Reshaping a nanobody against a HAD domain-containing protein

The starting design is a 124-residue nanobody that sits with its CDR2 and CDR3 loops against a HAD domain-containing protein from Xanthocytophaga. All structures and binding changes here are computed, and none has been confirmed by measurement.

Target sequence: MINKPENTSVRPWHILLDIDGVFITTPIWKPDMLHEDGYSDFCQDCVQNFNELVQQIDARIIVTSSRRYTKTKEELALIFQNRGIFTPIGALLPIYENVNNRKEELTLFILQNMYEKYLIIDDDLSLHELEPAIKQNCIITTYSKGFNKEALVAAQLLISG

Starting nanobody: QVQLQESGGGLVQAGGSLRLSCAASGRTFGIFAMGWFRQAPGKEREFVAAVRWHSGNTYYADSVKGRFTISRDNAKNTVFLQMNSLKPEDTAVYYCAGRDFGLFSSNLDESFYWGKGTQVTVSS

Folding the sequences together gives this model.
Amino acid sequence: MINKPENTSVRPWHILLDIDGVFITTPIWKPDMLHEDGYSDFCQDCVQNFNELVQQIDARIIVTSSRRYTKTKEELALIFQNRGIFTPIGALLPIYENVNNRKEELTLFILQNMYEKYLIIDDDLSLHELEPAIKQNCIITTYSKGFNKEALVAAQLLISG
Amino acid sequence: QVQLQESGGGLVQAGGSLRLSCAASGRTFGIFAMGWFRQAPGKEREFVAAVRWHSGNTYYADSVKGRFTISRDNAKNTVFLQMNSLKPEDTAVYYCAGRDFGLFSSNLDESFYWGKGTQVTVSS
Repeated sequence: MINKPENTSVRPWHILLDIDGVFITTPIWKPDMLHEDGYSDFCQDCVQNFNELVQQIDARIIVTSSRRYTKTKEELALIFQNRGIFTPIGALLPIYENVNNRKEELTLFILQNMYEKYLIIDDDLSLHELEPAIKQNCIITTYSKGFNKEALVAAQLLISG
Repeated sequence: QVQLQESGGGLVQAGGSLRLSCAASGRTFGIFAMGWFRQAPGKEREFVAAVRWHSGNTYYADSVKGRFTISRDNAKNTVFLQMNSLKPEDTAVYYCAGRDFGLFSSNLDESFYWGKGTQVTVSS
């Protein structure tokens, strides 16, 4: 008799995660602070807040950052790990032809993937224009503050509700 | 390598308007941001305005807020700076700047591709 593994599926939270304005709060017109691995460093308070959030849930990261244009999923995972983020990266947001704003990218992606549980963390102001059903899953950060304590509290309320 | 081509500079009276444009060409892995810096004689180059390329989020120096508007045409890899209510202190060489995802550096000049600059002169 062959025992099958039990099909116990806890649907993970999919966190659609930007980097600039979430972990990097240096103004875009100034040089990055660099981590010892040679890549842009992250705000440690923002990393700590993100790790506090994800310890409450089973999470997979979907990287939405434009930094995905020059880095593979594996390279981004190492960059995150070097900065203390060990939550697995499950995917990178696709690059959609002729799409020129984050609202449209996210709308297309969410409609195509039908995730049961997801959260969007991004500073992009176009997210205020999302359809209400998607917008209710957004934590819209302020670029200069990133994923600060206020954003963490908002995200914790969202995953509880 | 990305090449930046500015246009639209010139001489204008105080209170007037100019529109600068900058087109990016060449191969890139992806534009992170484009924007404008300016440098007046005897002064350091200073930030004017920028747009994050995919998000469309815009940023302005305090000295130009409410007077200047940055915009973009993603299909043409072109950024525009609409400059209204110009003042003599806006006189400078305006440099287009573009940031590729491969240009993350602790040095400002190495963090951007730079255009050759276009002169804007505002007379009183």

Numbering is sequential along each chain, not by an antibody scheme. CDR2 faces the target's acidic D18, D123 and D124, while CDR3 follows the target loop from I28 to D32 and reaches the helix bearing R67. Each trial makes replacements in the template, the best nanobody so far.

Trial 1 combines G30D, N57G and S105V. G30 in CDR1 grazes target Y69, N57 in CDR2 hydrogen-bonds to target D123 and the L125 backbone, and S105 in CDR3 pairs backbones with target D32. Computed binding goes down. The variant cannot be placed reliably, but glycine lacks the amide of N57, which may contribute.

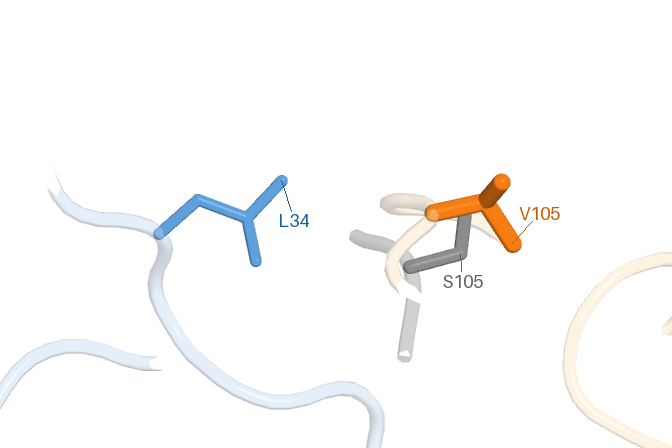
S105V near target L34, with the old side chain gray, the new one orange and the target blue. The close-ups each come from a single predicted structure, whose polar contacts are dashed; the text goes by what most predictions agree on, which may be fewer bonds.

Trial 2 makes R52I and N107L. R52 in CDR2 forms salt bridges with target D18 and D123, whereas N107 in CDR3 only brushes target P31. The result is a large predicted loss, with no dependable structure. Removing a positive charge from an acidic patch is the likelier cause, though it is not tested alone.

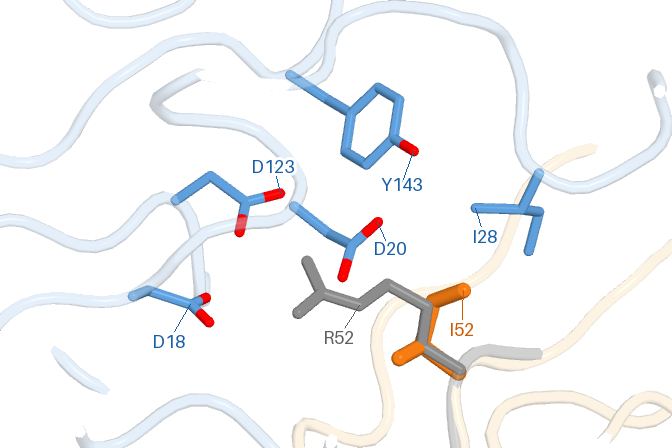
R52I, laid onto the earlier design's pose, with target D18, D20 and D123.

Trial 3 brings S55K, N57L and S105F. S55 in CDR2 rests against target D124, N57 bonds to target D123 and L125, and S105 meets the backbone of target D32. The set is expected to hurt, and its placement is uncertain. Leucine cannot make asparagine's side-chain hydrogen bonds, and the other, bulkier residues may not fit.

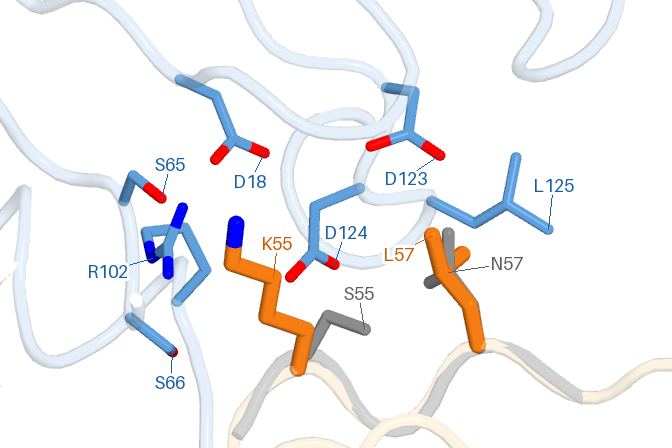
S55K and N57L, laid onto the earlier design's pose, near target D123, D124 and L125.

Trial 4 pairs N57R with F101Q. N57 bonds to target D123 and L125, and F101 in CDR3 lies against target S66, R67 and Y69. A loss is predicted. R57 forms a salt bridge with target D123 and Q101 hydrogen-bonds to target S66, but the backbone bonds at 57 and the contact from 101 to target Y69 disappear. The new polar contacts apparently do not repay what is given up.

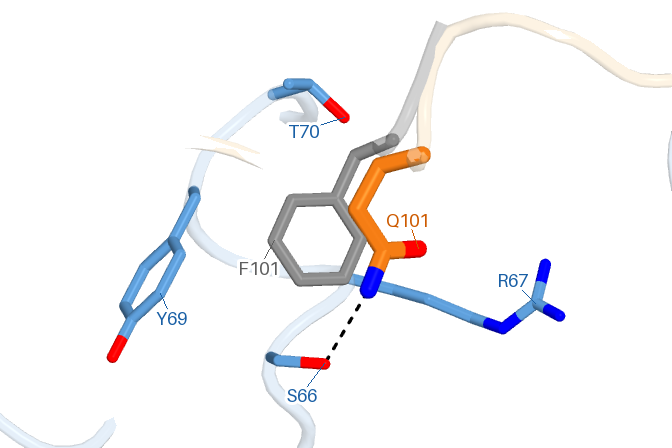
F101Q beside target S66, R67 and Y69.

Trial 5 tests Y59V alone. This CDR2 tyrosine nestles against target I28, W29 and Y143. Computed binding falls. No trustworthy pose emerges, but valine is probably too short to cover the hydrophobic surface that the ring reaches.

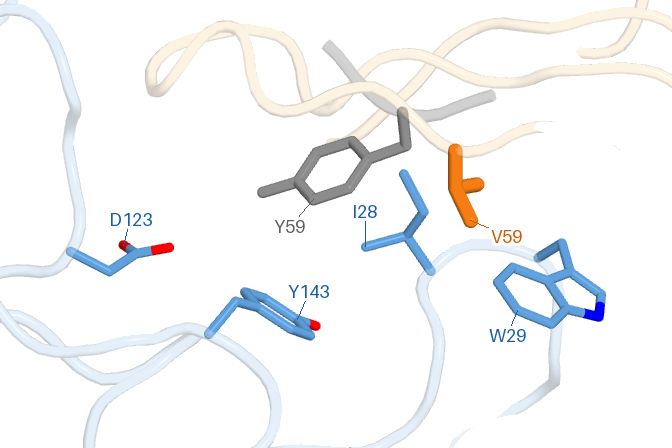
Y59V with target I28, W29 and Y143.

Trial 6 makes R99I and S105Y. R99 in CDR3 hydrogen-bonds to the backbone of target I28 and K30 and forms a salt bridge with target D32, whose backbone S105 also meets. The pair is expected to hurt badly. The binding mode is unresolved, though isoleucine offers neither arginine's charge nor its side-chain hydrogen bonds.

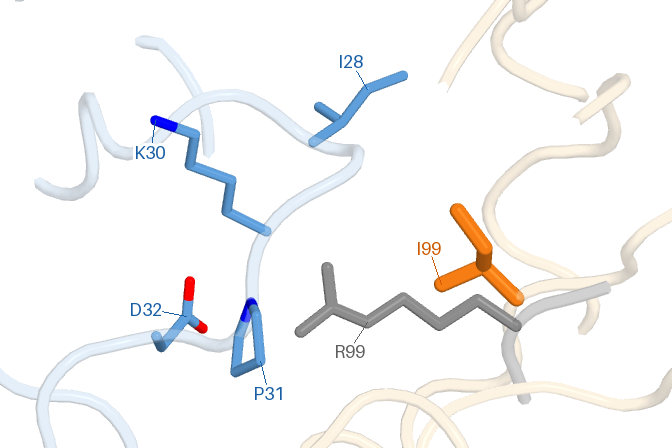
R99I with target I28, K30 and D32.

Trial 7 combines H54I, F104K and S106H. H54 in CDR2 hydrogen-bonds to target E105; in CDR3, F104 leans on target D32 and R67, and S106 skims target P31, D32 and L34. Computed binding goes down, and the complex cannot be modelled with confidence. Losing histidine's polar ring or bringing a lysine near target R67 could each be responsible.

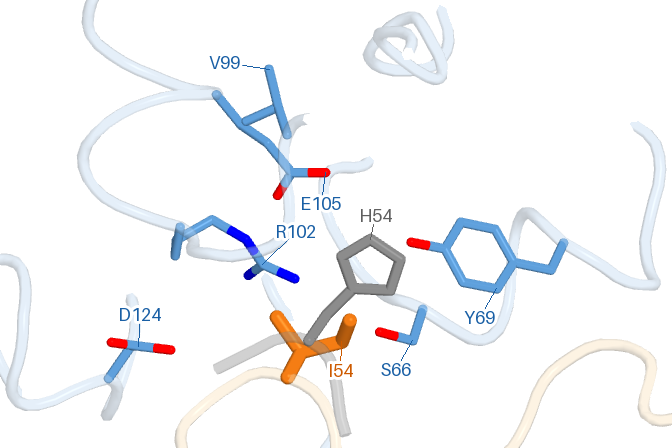
H54I near target Y69, R102 and E105.

Trial 8 makes only R99N, replacing the arginine that grips target I28, K30 and D32. The predicted loss is large. There is no reliable pose to inspect, but this replacement isolates the importance of R99. Since both isoleucine and polar asparagine fare poorly, the position probably needs arginine's reach and charge.

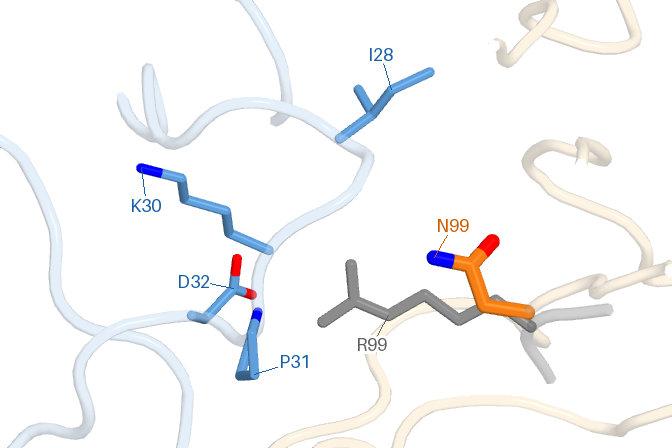
R99N with target I28, K30 and D32.

Trial 9 brings N57I, Y59M and S106L. N57 bonds to target D123 and L125, Y59 covers target I28, W29 and Y143, and S106 lightly meets the loop around target P31. Computed binding drops sharply, leaving the pose in doubt. Giving up an amide and an aromatic ring together may weaken neighboring CDR2 anchors.

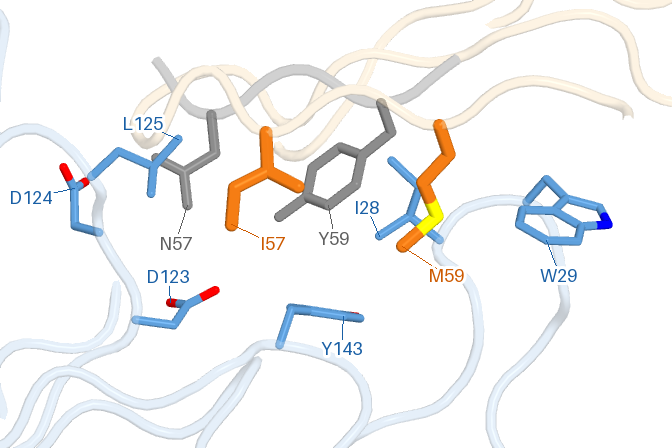
Y59M and N57I with target I28, W29, D123 and L125.

Trial 10 makes Y59F, S105D and L108I. Y59 covers target I28, W29 and Y143, S105 pairs with target D32, and L108 in CDR3 rests on target P31. Predicted binding is about unchanged, so the starting design remains the template. F59 keeps the tyrosine's contacts, while D105 and I108 make no lasting ones. Considering the valine and methionine variants, the ring at 59 seems to matter more than the hydroxyl.

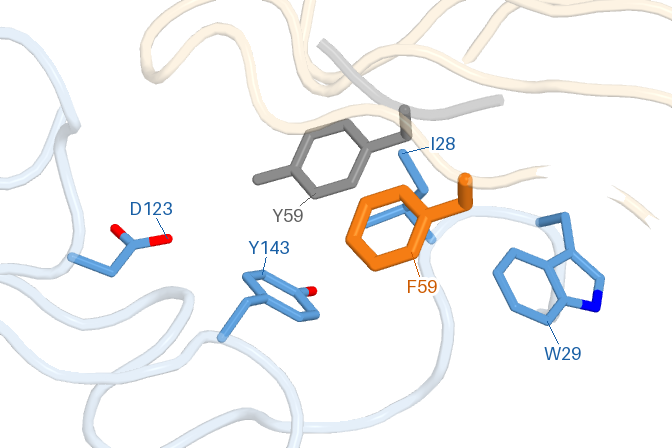
Y59F with target I28, W29 and Y143.

Trial 11 pairs S55G with S106T. S55 rests against target D124, and S106 skims target P31, D32 and L34. This gives a predicted gain, and both replacements enter the template. Each new residue touches the target only lightly. Nanobody F104 trades target D32 for Y39, while H54 loses its bond to target E105 and R52 its bond to the target D20 backbone. These contacts do not explain the gain, although glycine may let CDR2 bend more easily.

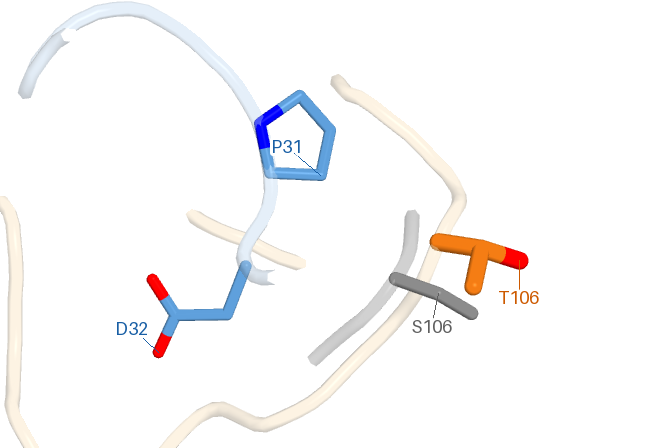
S106T beside target P31 and D32.

Trial 12 tests F112L. This CDR3 phenylalanine lies against target W29. The replacement is expected to hurt. L112 keeps no stable contact with the target, which suggests that leucine, although hydrophobic, cannot meet the tryptophan as a broad ring does.

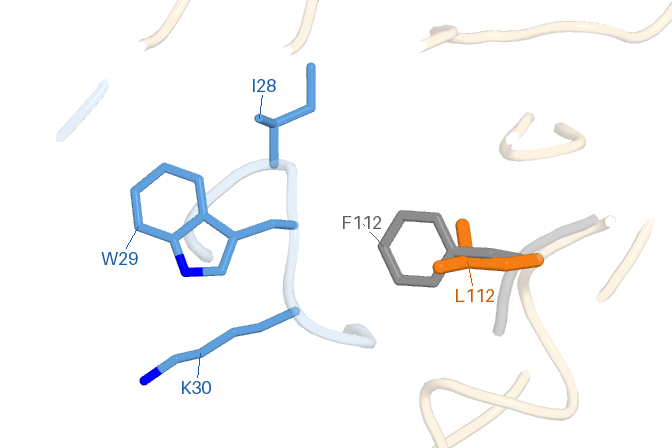
F112L near target I28, W29 and K30.

Trial 13 combines F29H, N107T and F112Y. F29 in CDR1 meets target T70 in the starting pose, N107 brushes target P31, and F112 lies against target W29. Computed binding declines. H29 meets target Y69, and Y112 keeps the tryptophan contact while adding hydrogen bonds to the backbone of target I28 and W29. However, N57 loses bonds to target D123 and L125, and framework F37 leaves target W29. A local improvement may be unsettling contacts elsewhere.

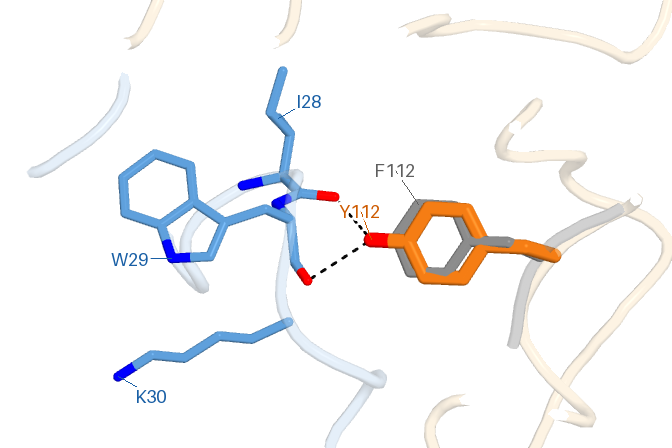
F112Y near target I28, W29 and K30.

Trial 14 makes F32D in the nanobody's CDR1, where the phenylalanine rests against target D20 and I28. Computed binding goes up, and the replacement joins the template. The new aspartate hydrogen-bonds to target S66, and nanobody R52 settles against target I28. A small polar residue may suit this polar spot better, though the contacts explain the gain only partly: the aspartate sits near like-charged target D20, and nanobody R99 now approaches target R67.

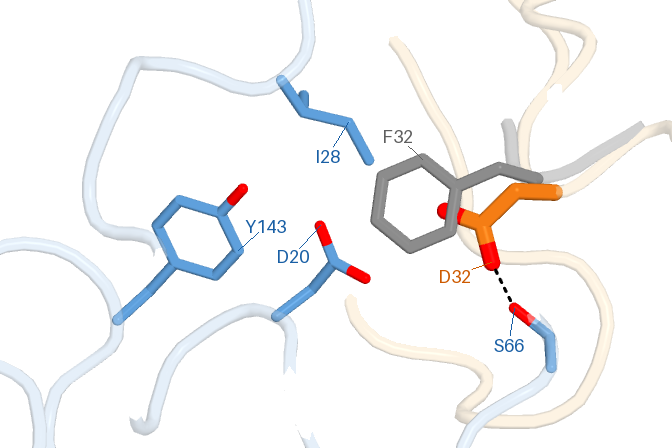
F32D with target D20, I28 and S66.

Trial 15 tests N107D, at a residue that now has no consistent target contact. Predicted binding holds roughly level, and the template is kept. D107 only grazes target P31, so the added charge probably has little to act on.

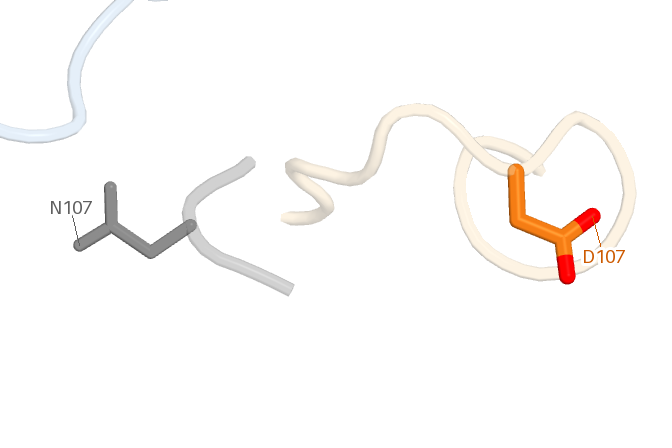
N107D, with the old nanobody laid onto the new pose and no target residue close enough to draw.

Trial 16 pairs H54Y with N57D. In the current template, H54 hydrogen-bonds to target Y69 and pairs backbones with target R102, while N57 still bonds to target D123 and L125. A large loss is predicted. Y54 keeps the bond to target Y69 and spreads over target S66, N100 and N101, but loses the backbone pairing. D57 loses its hydrogen bonds and sits close to target D123. Repulsion between these aspartates is a likely contributor.

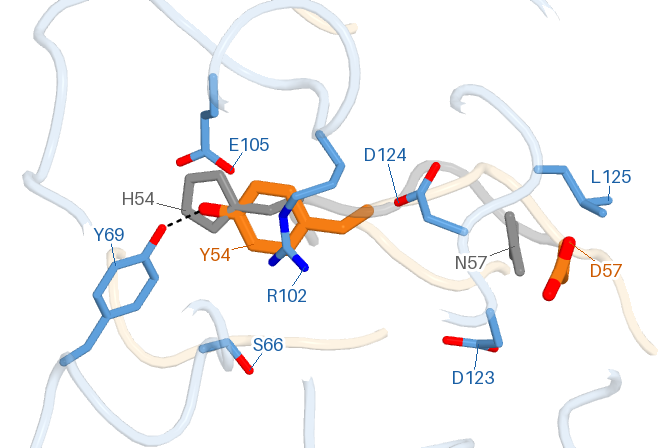
H54Y and N57D with target Y69, R102, D123 and L125.

Trial 17 makes G56A, F101Y and F104Q. G56 in CDR2 grazes target D124, F101 now lies against target D20 and R67 with a backbone bond to T70, and F104 only brushes target G38. The set is expected to help and is carried forward. A56 touches target S126 and bonds through its backbone to target D124. Y101 keeps the ring contacts and hydrogen-bonds to target D20 instead of T70. Q104 rests on target Y39 and bonds to the side chain and backbone of target S40. Each plausibly satisfies nearby polar groups, but their shares cannot be separated.

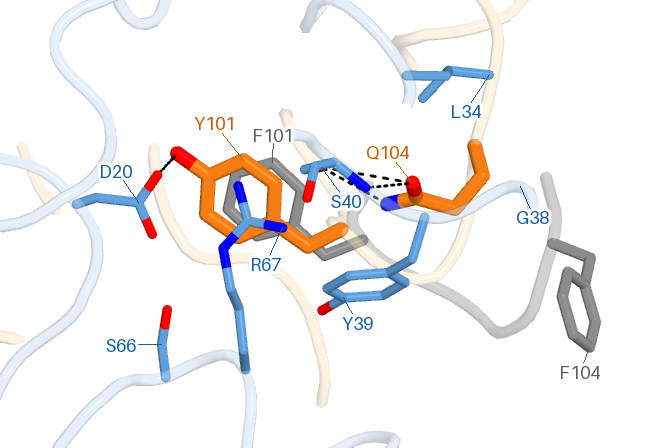
F101Y and F104Q with target D20, Y39, S40 and R67.

This last template is the best design overall, carrying F32D, S55G, G56A, F101Y, F104Q and S106T. It has a confidently modelled interface and a large predicted gain over the start.

Final nanobody: QVQLQESGGGLVQAGGSLRLSCAASGRTFGIDAMGWFRQAPGKEREFVAAVRWHGANTYYADSVKGRFTISRDNAKNTVFLQMNSLKPEDTAVYYCAGRDYGLQSTNLDESFYWGKGTQVTVSS

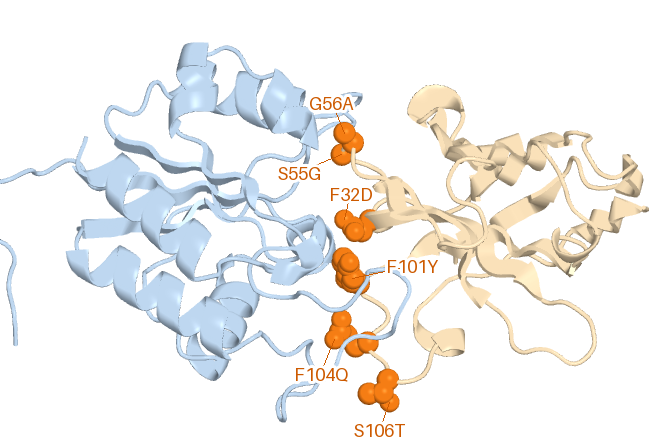
The final complex, with the target pale blue, the nanobody pale orange and side chains that differ from the start as orange spheres.

Against this target, the predictions favor arginine at nanobody position 99 to hold the loop from I28 to D32, and aromatic rings at 59 and 112 around target W29. Facing target D123, they favor arginine at 52 and asparagine at 57, although neither is tested alone.

Around these anchors, the predictions favor aspartate at nanobody position 32, bonded to target S66. As parts of combined replacements, they also favor small residues at 55 and 56, tyrosine at 101 reaching target D20, glutamine at 104 reaching target S40, and threonine at 106. They argue against shortening R99, swapping the rings at 59 or 112 for aliphatic side chains, or placing an acid at 57 beside target D123.